Q: Which surface of the Cannabis sativa ubiquitin-like protease family profile domain-containing protein does this 80-residue minibinder cover?

Target: MNNKSQMFFIPWNYERHWMLEIVCAGKIIHLDPWLRHKRPKMTIDLTLQRAYELLGGSNELLGTFPGVTVAACPKQTLGIECGFYVLRYINDIVKALNSFVLIREKFGKMDTYDVETMLLPLQHQWLSKLTRYLY

Starting binder: QSFFFIKLSDDEEGIERGLAAFAREMYQQFLEQLASESGDDEERREEFKEAFARLSRRDVDEVLEEVPEVFRRFRRRRRR

Modelled complex:
């Protein structure tokens, strides 16, 4: 049940577009807010190697690199909200009792996030944290 | 290219530090995109800026006064 003990979130940016890699228990899940965007595989491969090194105890599994699953998730309708999408993915996954169930059964059923109820309230909370954290 | 690592086995403070680093970079990029002079997406950007202003309990410029100096260079509402 506690998925915090074995999970890394890797938010990452390629050509000004934010995406999320989730590394857990020998699995890699890719979430991309941009509909039909092709995953920039070469850029992310080195980062995935570092994530496996950070897992510490999984280096014996490096000889069989798990495939990357591109998962269904809510998709942006504007060109500027991708980072908010990634922040919301992380927020929901961290709060879920079962991260894989949430992704498989809930993210695939939502087309977009509503700006006023799902994106901006979360951003407002993080703006408050940013100001206090940096002081 | 930017990459962040957020290890969920860390304590709450460590997780928050990682998330804050990501959020700072993401928000800075968002502000730069709002300041963009590209005409192709201007209507969509204005729609998002209006929604952002309506739903923040405070004017964007007021919120940015509480954020590190680096973000203040992207406050376009004061100049309009």
């Amino acid at each position: 049940m506690n998925n915090k003990s074995q999970m890394f979130f890797i938010p990452w940016n390629y050509e000004r577009h934010w995406m999320l890699e989730i590394v857990c228990a020998g699995k890699i899940i890719h979430l991309d807010p941009w509909l039909r965007h092709k995953r920039p595989k070469m850029t992310i491969d080195l980062t995935l190697q570092r994530a496996y090194e950070l897992l510490g105890g999984s280096n014996e599994l490096l000889g069989t690199f798990p495939g990357v699953t591109v998962a269904a998730c809510p998709k942006q309708t504007l060109g500027i909200e991708c980072g908010f999408y990634v922040l919301r993915y992380i927020n929901d996954i961290v709060k879920a009792l079962n991260s894989f169930v949430l992704i498989r059964e809930k993210f695939g059923k939502m087309d977009t996030y509503d700006v006023e109820t799902m994106l901006l309230p979360l951003q407002h909370q993080w703006l408050s944290k940013l100001t206090r954290y940096l002081y | 290219q930017s990459f962040f690592f957020i290890k969920l086995s860390d304590d709450e403070e460590g997780i928050e530090r990682g998330l804050a680093a990501f959020a700072r970079e993401m928000y800075q990029q968002f502000l730069e995109q709002l300041a963009s002079e590209s005409g192709d997406d201007e209507e969509r950007r204005e729609e998002f800026k209006e929604a952002f202003a309506r739903l923040s309990r405070r004017d964007v410029d007021e919120v940015l006064e509480e954020v590190p100096e680096v973000f203040r260079r992207f406050r376009r509402r004061r100049r309009r």

A: Its N-terminal segment runs along a target strand, and its first helix lies across neighbouring target helices. All structures and binding effects here are computed, not measured. Each design mutates the reference, the best binder so far.

Q: What does Y27F+L55Y do?

A: Predicted binding is about the same, so the starting binder remains the reference. In helix 1, F27 keeps tyrosine's contacts with target Q123 and L127 and adds F84, W126 and L130, without evident benefit. Binder position 55, in helix 2, makes no lasting contact either way.

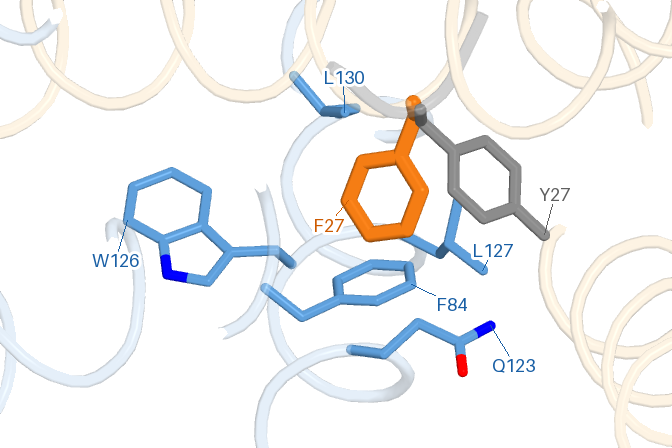
Y27F beside target F84, Q123, W126, L127 and L130, with the old side chain gray, the new orange and target residues blue. Dashes in these pictures mark polar contacts in a single prediction; the text follows the consensus of the predictions, so the two can differ.

Q: And F4M+F30L?

A: It underperforms in silico. M4 keeps the backbone hydrogen bond to target P11 but loses W18, while L30 keeps target F84 but loses I80. The pose also shifts, so one or both rings may help seat the binder.

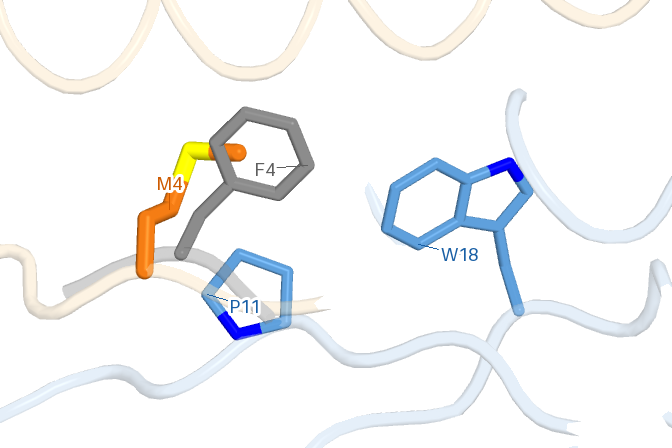
F4M beside target P11 and W18.

Q: How about K7V+Q29I?

A: Predicted binding is far weaker. Loop position 7 still touches target F8. In helix 1, Q29 hydrogen-bonds to target N13, W18 and the R16 backbone, whereas isoleucine only rests against W18. Losing those bonds is a plausible cause.

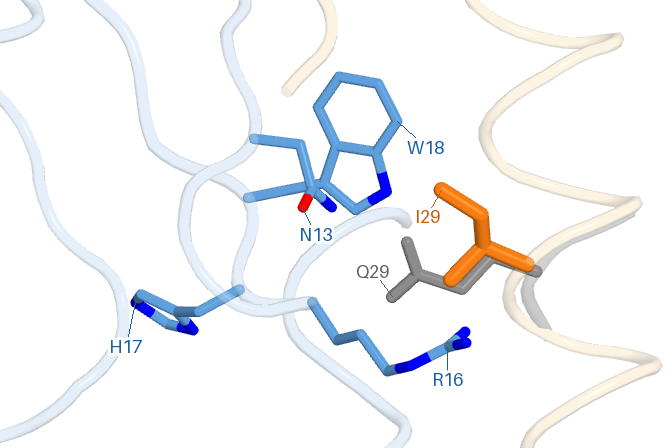
Q29I beside target N13, R16, H17 and W18.

Q: What happens with F5Y+R17L?

A: This pair is expected to hurt badly. F5 lies against target I10 and A51, but tyrosine moves to L55, perhaps because its hydroxyl suits that nonpolar spot poorly. L17, like the arginine, touches target Y133. Neither mutation is isolated.

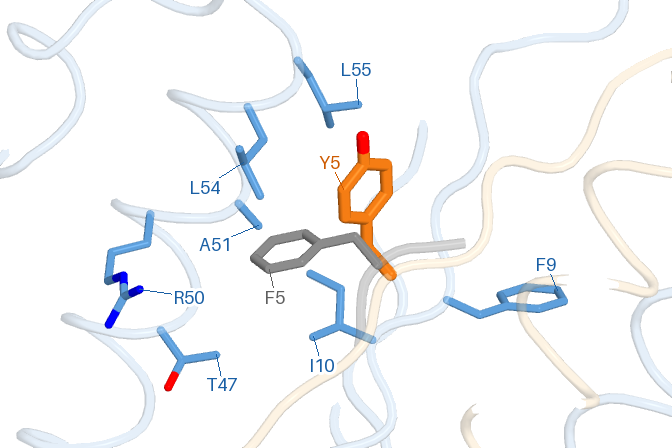
F5Y near target I10, A51 and L55.

Q: And L19I+F52A?

A: It outperforms in silico and becomes the reference. In helix 1, I19 meets target I90 and W126 just as leucine does, and binder position 52, in helix 2, has no stable contact before or after. Binder F22 gains target I90 amid other shifts, but the contacts don't clearly explain the improvement.

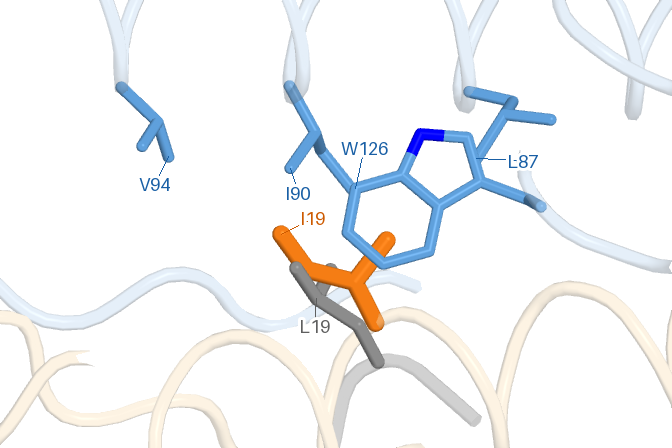
L19I among target L87, I90, V94 and W126.

Q: What does S2D+R58Y change?

A: Predicted binding hardly moves, so neither is kept. D2 retains the backbone hydrogen bond to target N13 and adds a salt bridge to R50. Binder loop position 58 trades target Y135 for L134.

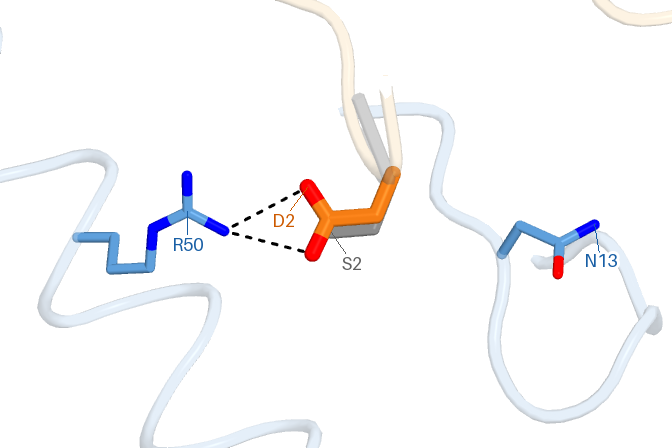
S2D beside target N13 and R50.

Q: And R58I+V67L?

A: They are predicted to be tolerated, without gain. I58 leaves target Y135 for L130, T131 and L134. In helix 3, L67 reaches target L120 as well as Q123. Contacts lost elsewhere may offset these additions.

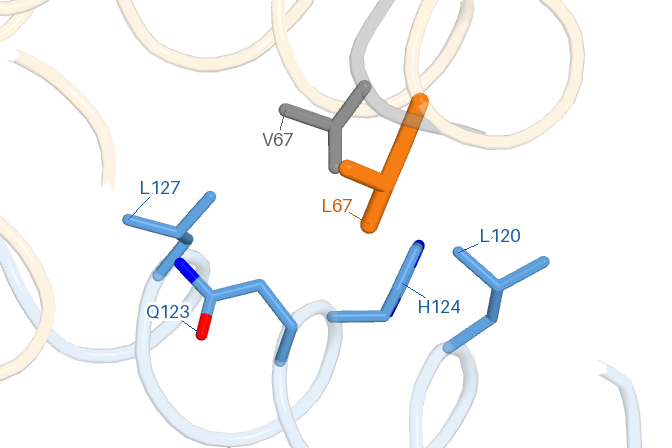
V67L near target L120, Q123, H124 and L127.

Q: How does S2D+A23F fare?

A: Predicted binding is stronger, and both mutations enter the reference. In helix 1, A23 touches only target L87, while phenylalanine also reaches Q123, W126, L127 and L130, apparently filling a largely hydrophobic hollow. D2 again pairs with target R50. Since S2D brings no gain alongside R58Y, the ring is the likelier contributor, though it is never tested alone.

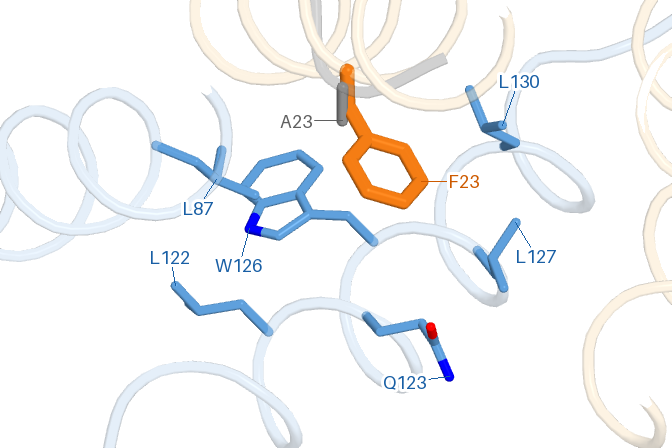
A23F among target L87, Q123, W126, L127 and L130.

Q: What about K7R+Q33E?

A: It matches the reference in silico and isn't adopted. Both original residues only graze the target. R7 now lies against target F8, and E33 forms a salt bridge with target R16, perhaps too exposed to water to add much.

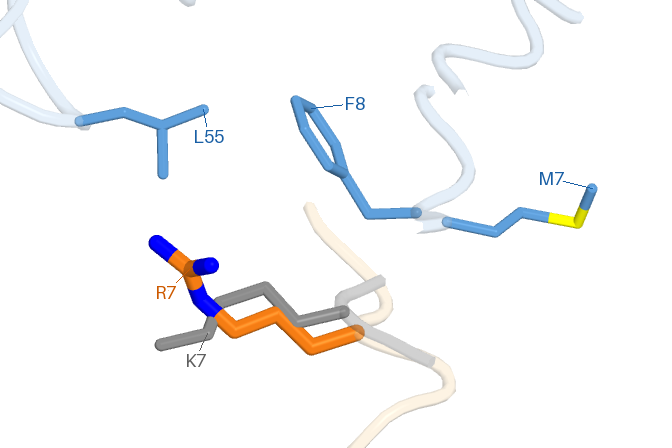
K7R near target M7, F8 and L55.

Q: And K7S+I15R?

A: Predicted binding stays level. S7 touches target F8, while R15, in helix 1, largely gives up isoleucine's contact with target V94, suggesting that contact is dispensable.

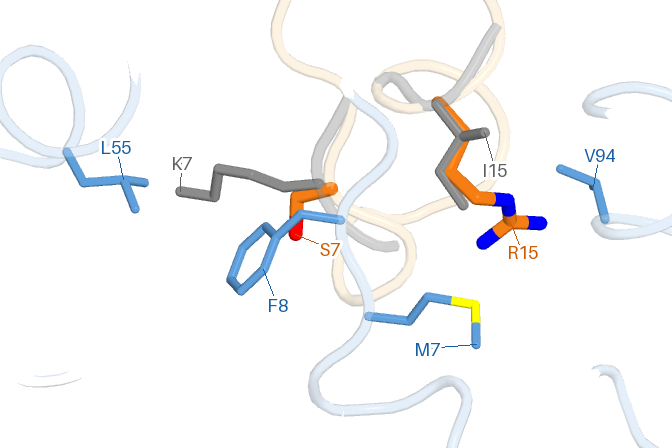
K7S+I15R near target M7, F8, L55 and V94.

Q: What comes of I6V+R78S?

A: It is expected neither to help nor to hurt. The shorter V6 loses target P11 but keeps its packing and backbone hydrogen bond with F9. Near the binder's C terminus, S78 only brushes target L78, which arginine leans on.

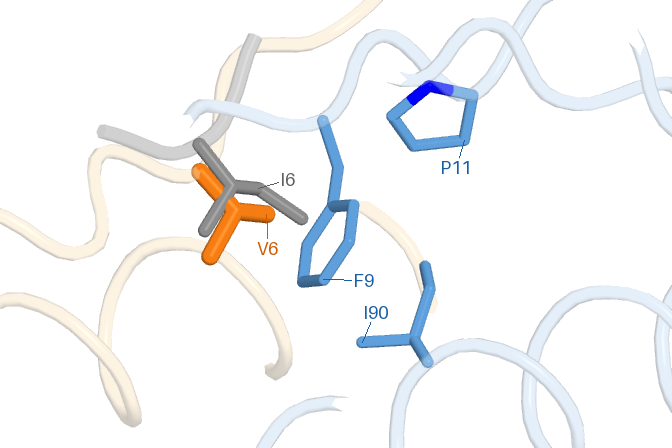
I6V near target F9, P11 and I90.

Q: And K7A+F74Y?

A: The design performs like the reference in silico. A7 touches target F8, and Y74, in helix 3, adds target L78 to I80. Binder position 7 seems permissive, although valine appears only alongside Q29I.

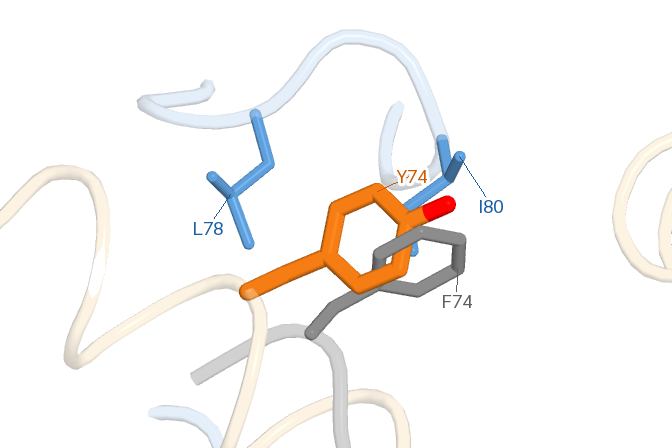
F74Y beside target L78 and I80.

Q: How about F22Y+F30Y?

A: Both hydroxyls are predicted to be tolerated, leaving the reference unchanged. Y22 loses target I90, keeps P11, W18, V86 and L87, and hydrogen-bonds to the G83 backbone, which may compensate for burying a polar group. Y30 still meets target I80 and F84.

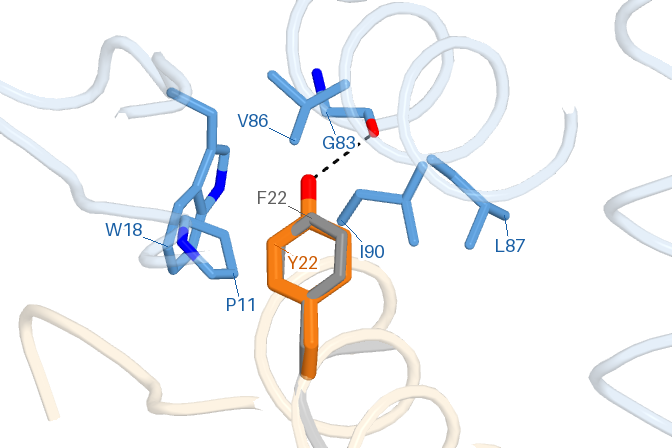
F22Y among target P11, W18, G83, V86, L87 and I90.

Q: And F22S+R24E?

A: Predicted binding is weaker. Serine keeps only target P11, losing W18, V86, L87 and I90, which probably leaves a hydrophobic pocket underfilled. Binder position 24 reverses charge and moves from target L130 to L134, so it may contribute too.

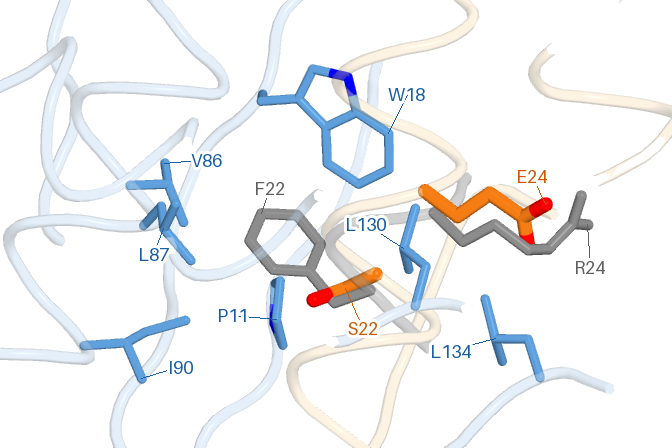
F22S+R24E near target P11, W18, V86, L87, I90, L130 and L134.

Q: What does E16F+I19E do?

A: It is predicted to be damaging. F16 still lies against target W126, K129 and Y133, but lacks glutamate's salt bridge to K129 and hydrogen bond to Y133. E19 loses target I90 and puts a charge beside W126. Either change could account for the decline.

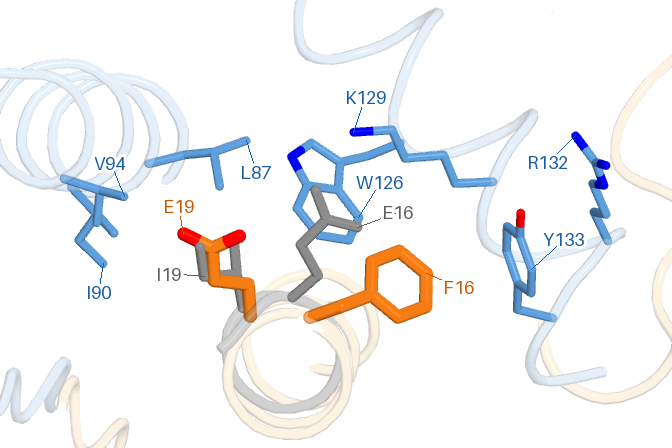
E16F+I19E near target I90, W126, K129 and Y133.

Q: And R17W+M26H?

A: It underperforms severely in silico, and the binder cannot be placed reliably, so its new contacts are unknown. In the reference, R17 touches target Y133, and M26 nestles against target W18, G83 and F84. A rigid, polar histidine may fit there poorly, though the bulky tryptophan could also be responsible.

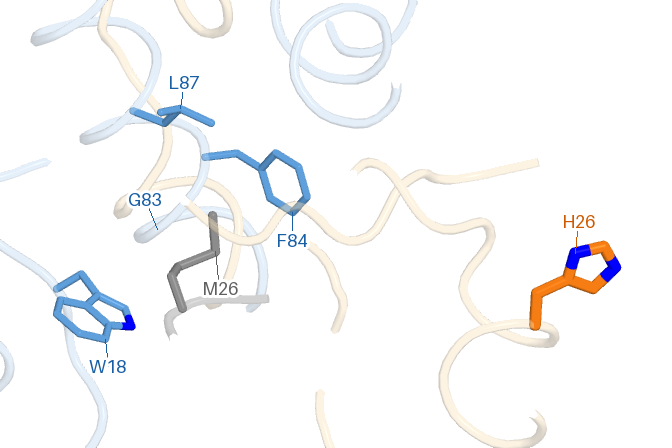
M26H laid onto the reference pose, near target W18, G83, F84 and L87.

Q: What about F22E+Y27T?

A: Predicted binding is much weaker, with no trustworthy model of the complex. Glutamate would bring charge into the hydrophobic pocket that holds binder F22, and threonine removes the ring spanning target F84, Q123 and L127. Both explanations are inferred from the reference.

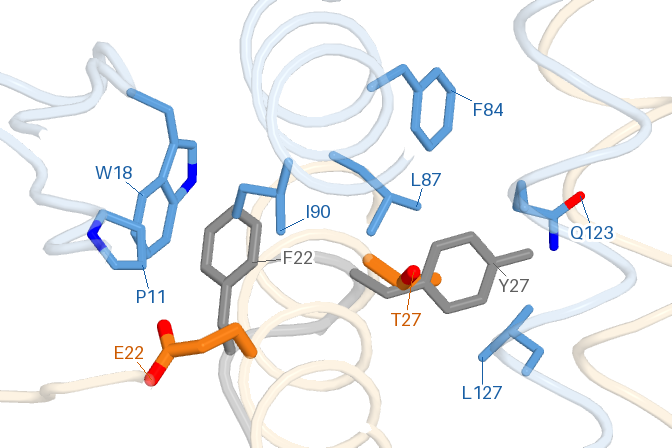
F22E+Y27T with target P11, W18, F84, L87, I90, Q123 and L127.

Q: And D2T+I19M?

A: Predicted binding is essentially unchanged. T2 keeps the backbone bond to target N13 without the R50 salt bridge, suggesting that the bridge is optional. M19 preserves the contacts with target I90 and W126 and adds N91.

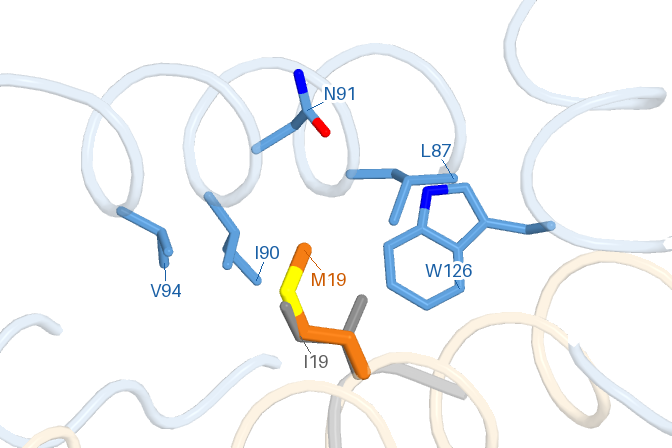
I19M near target I90, N91 and W126.

Q: Which design is best overall?

A: The one carrying S2D+L19I+A23F+F52A. It far outperforms the starting binder in silico, and its interface is confidently modelled.

Final binder: QDFFFIKLSDDEEGIERGIAAFFREMYQQFLEQLASESGDDEERREEFKEAAARLSRRDVDEVLEEVPEVFRRFRRRRRR

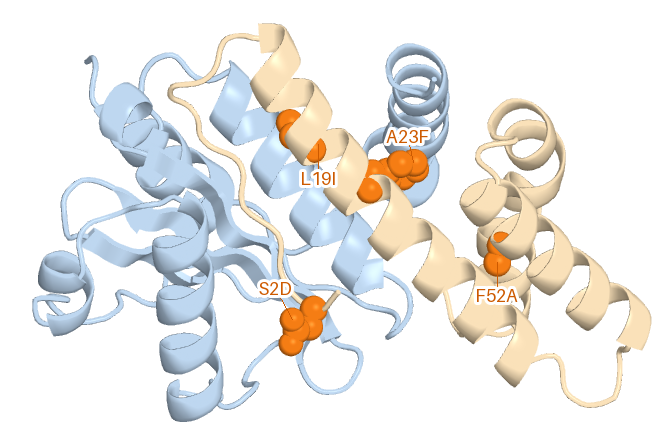
The final complex, with the target pale blue, the binder pale orange and the side chains of S2D+L19I+A23F+F52A as orange spheres.

Q: What does this target want from a binder?

A: The predictions favor an N-terminal segment whose positions 2, 4, 6 and 8 pair with the target strand through the backbone, with F4 and F5 retained. Helix 1 supplies the hydrophobic core: isoleucine or methionine at 19, methionine at 26, and aromatic rings at 22, 23, 27 and 30. At its edges, binder E16 and Q29 offer polar partners to target K129 and N13. Side chains at binder positions 2, 7 and 58 appear freer to vary.

Because the mutations come in pairs, individual blame is uncertain. Still, the predictions argue against charge at binder 19 or 22, small residues at 22 or 27, tyrosine at 5, histidine at 26, and nonpolar replacements at 16 or 29.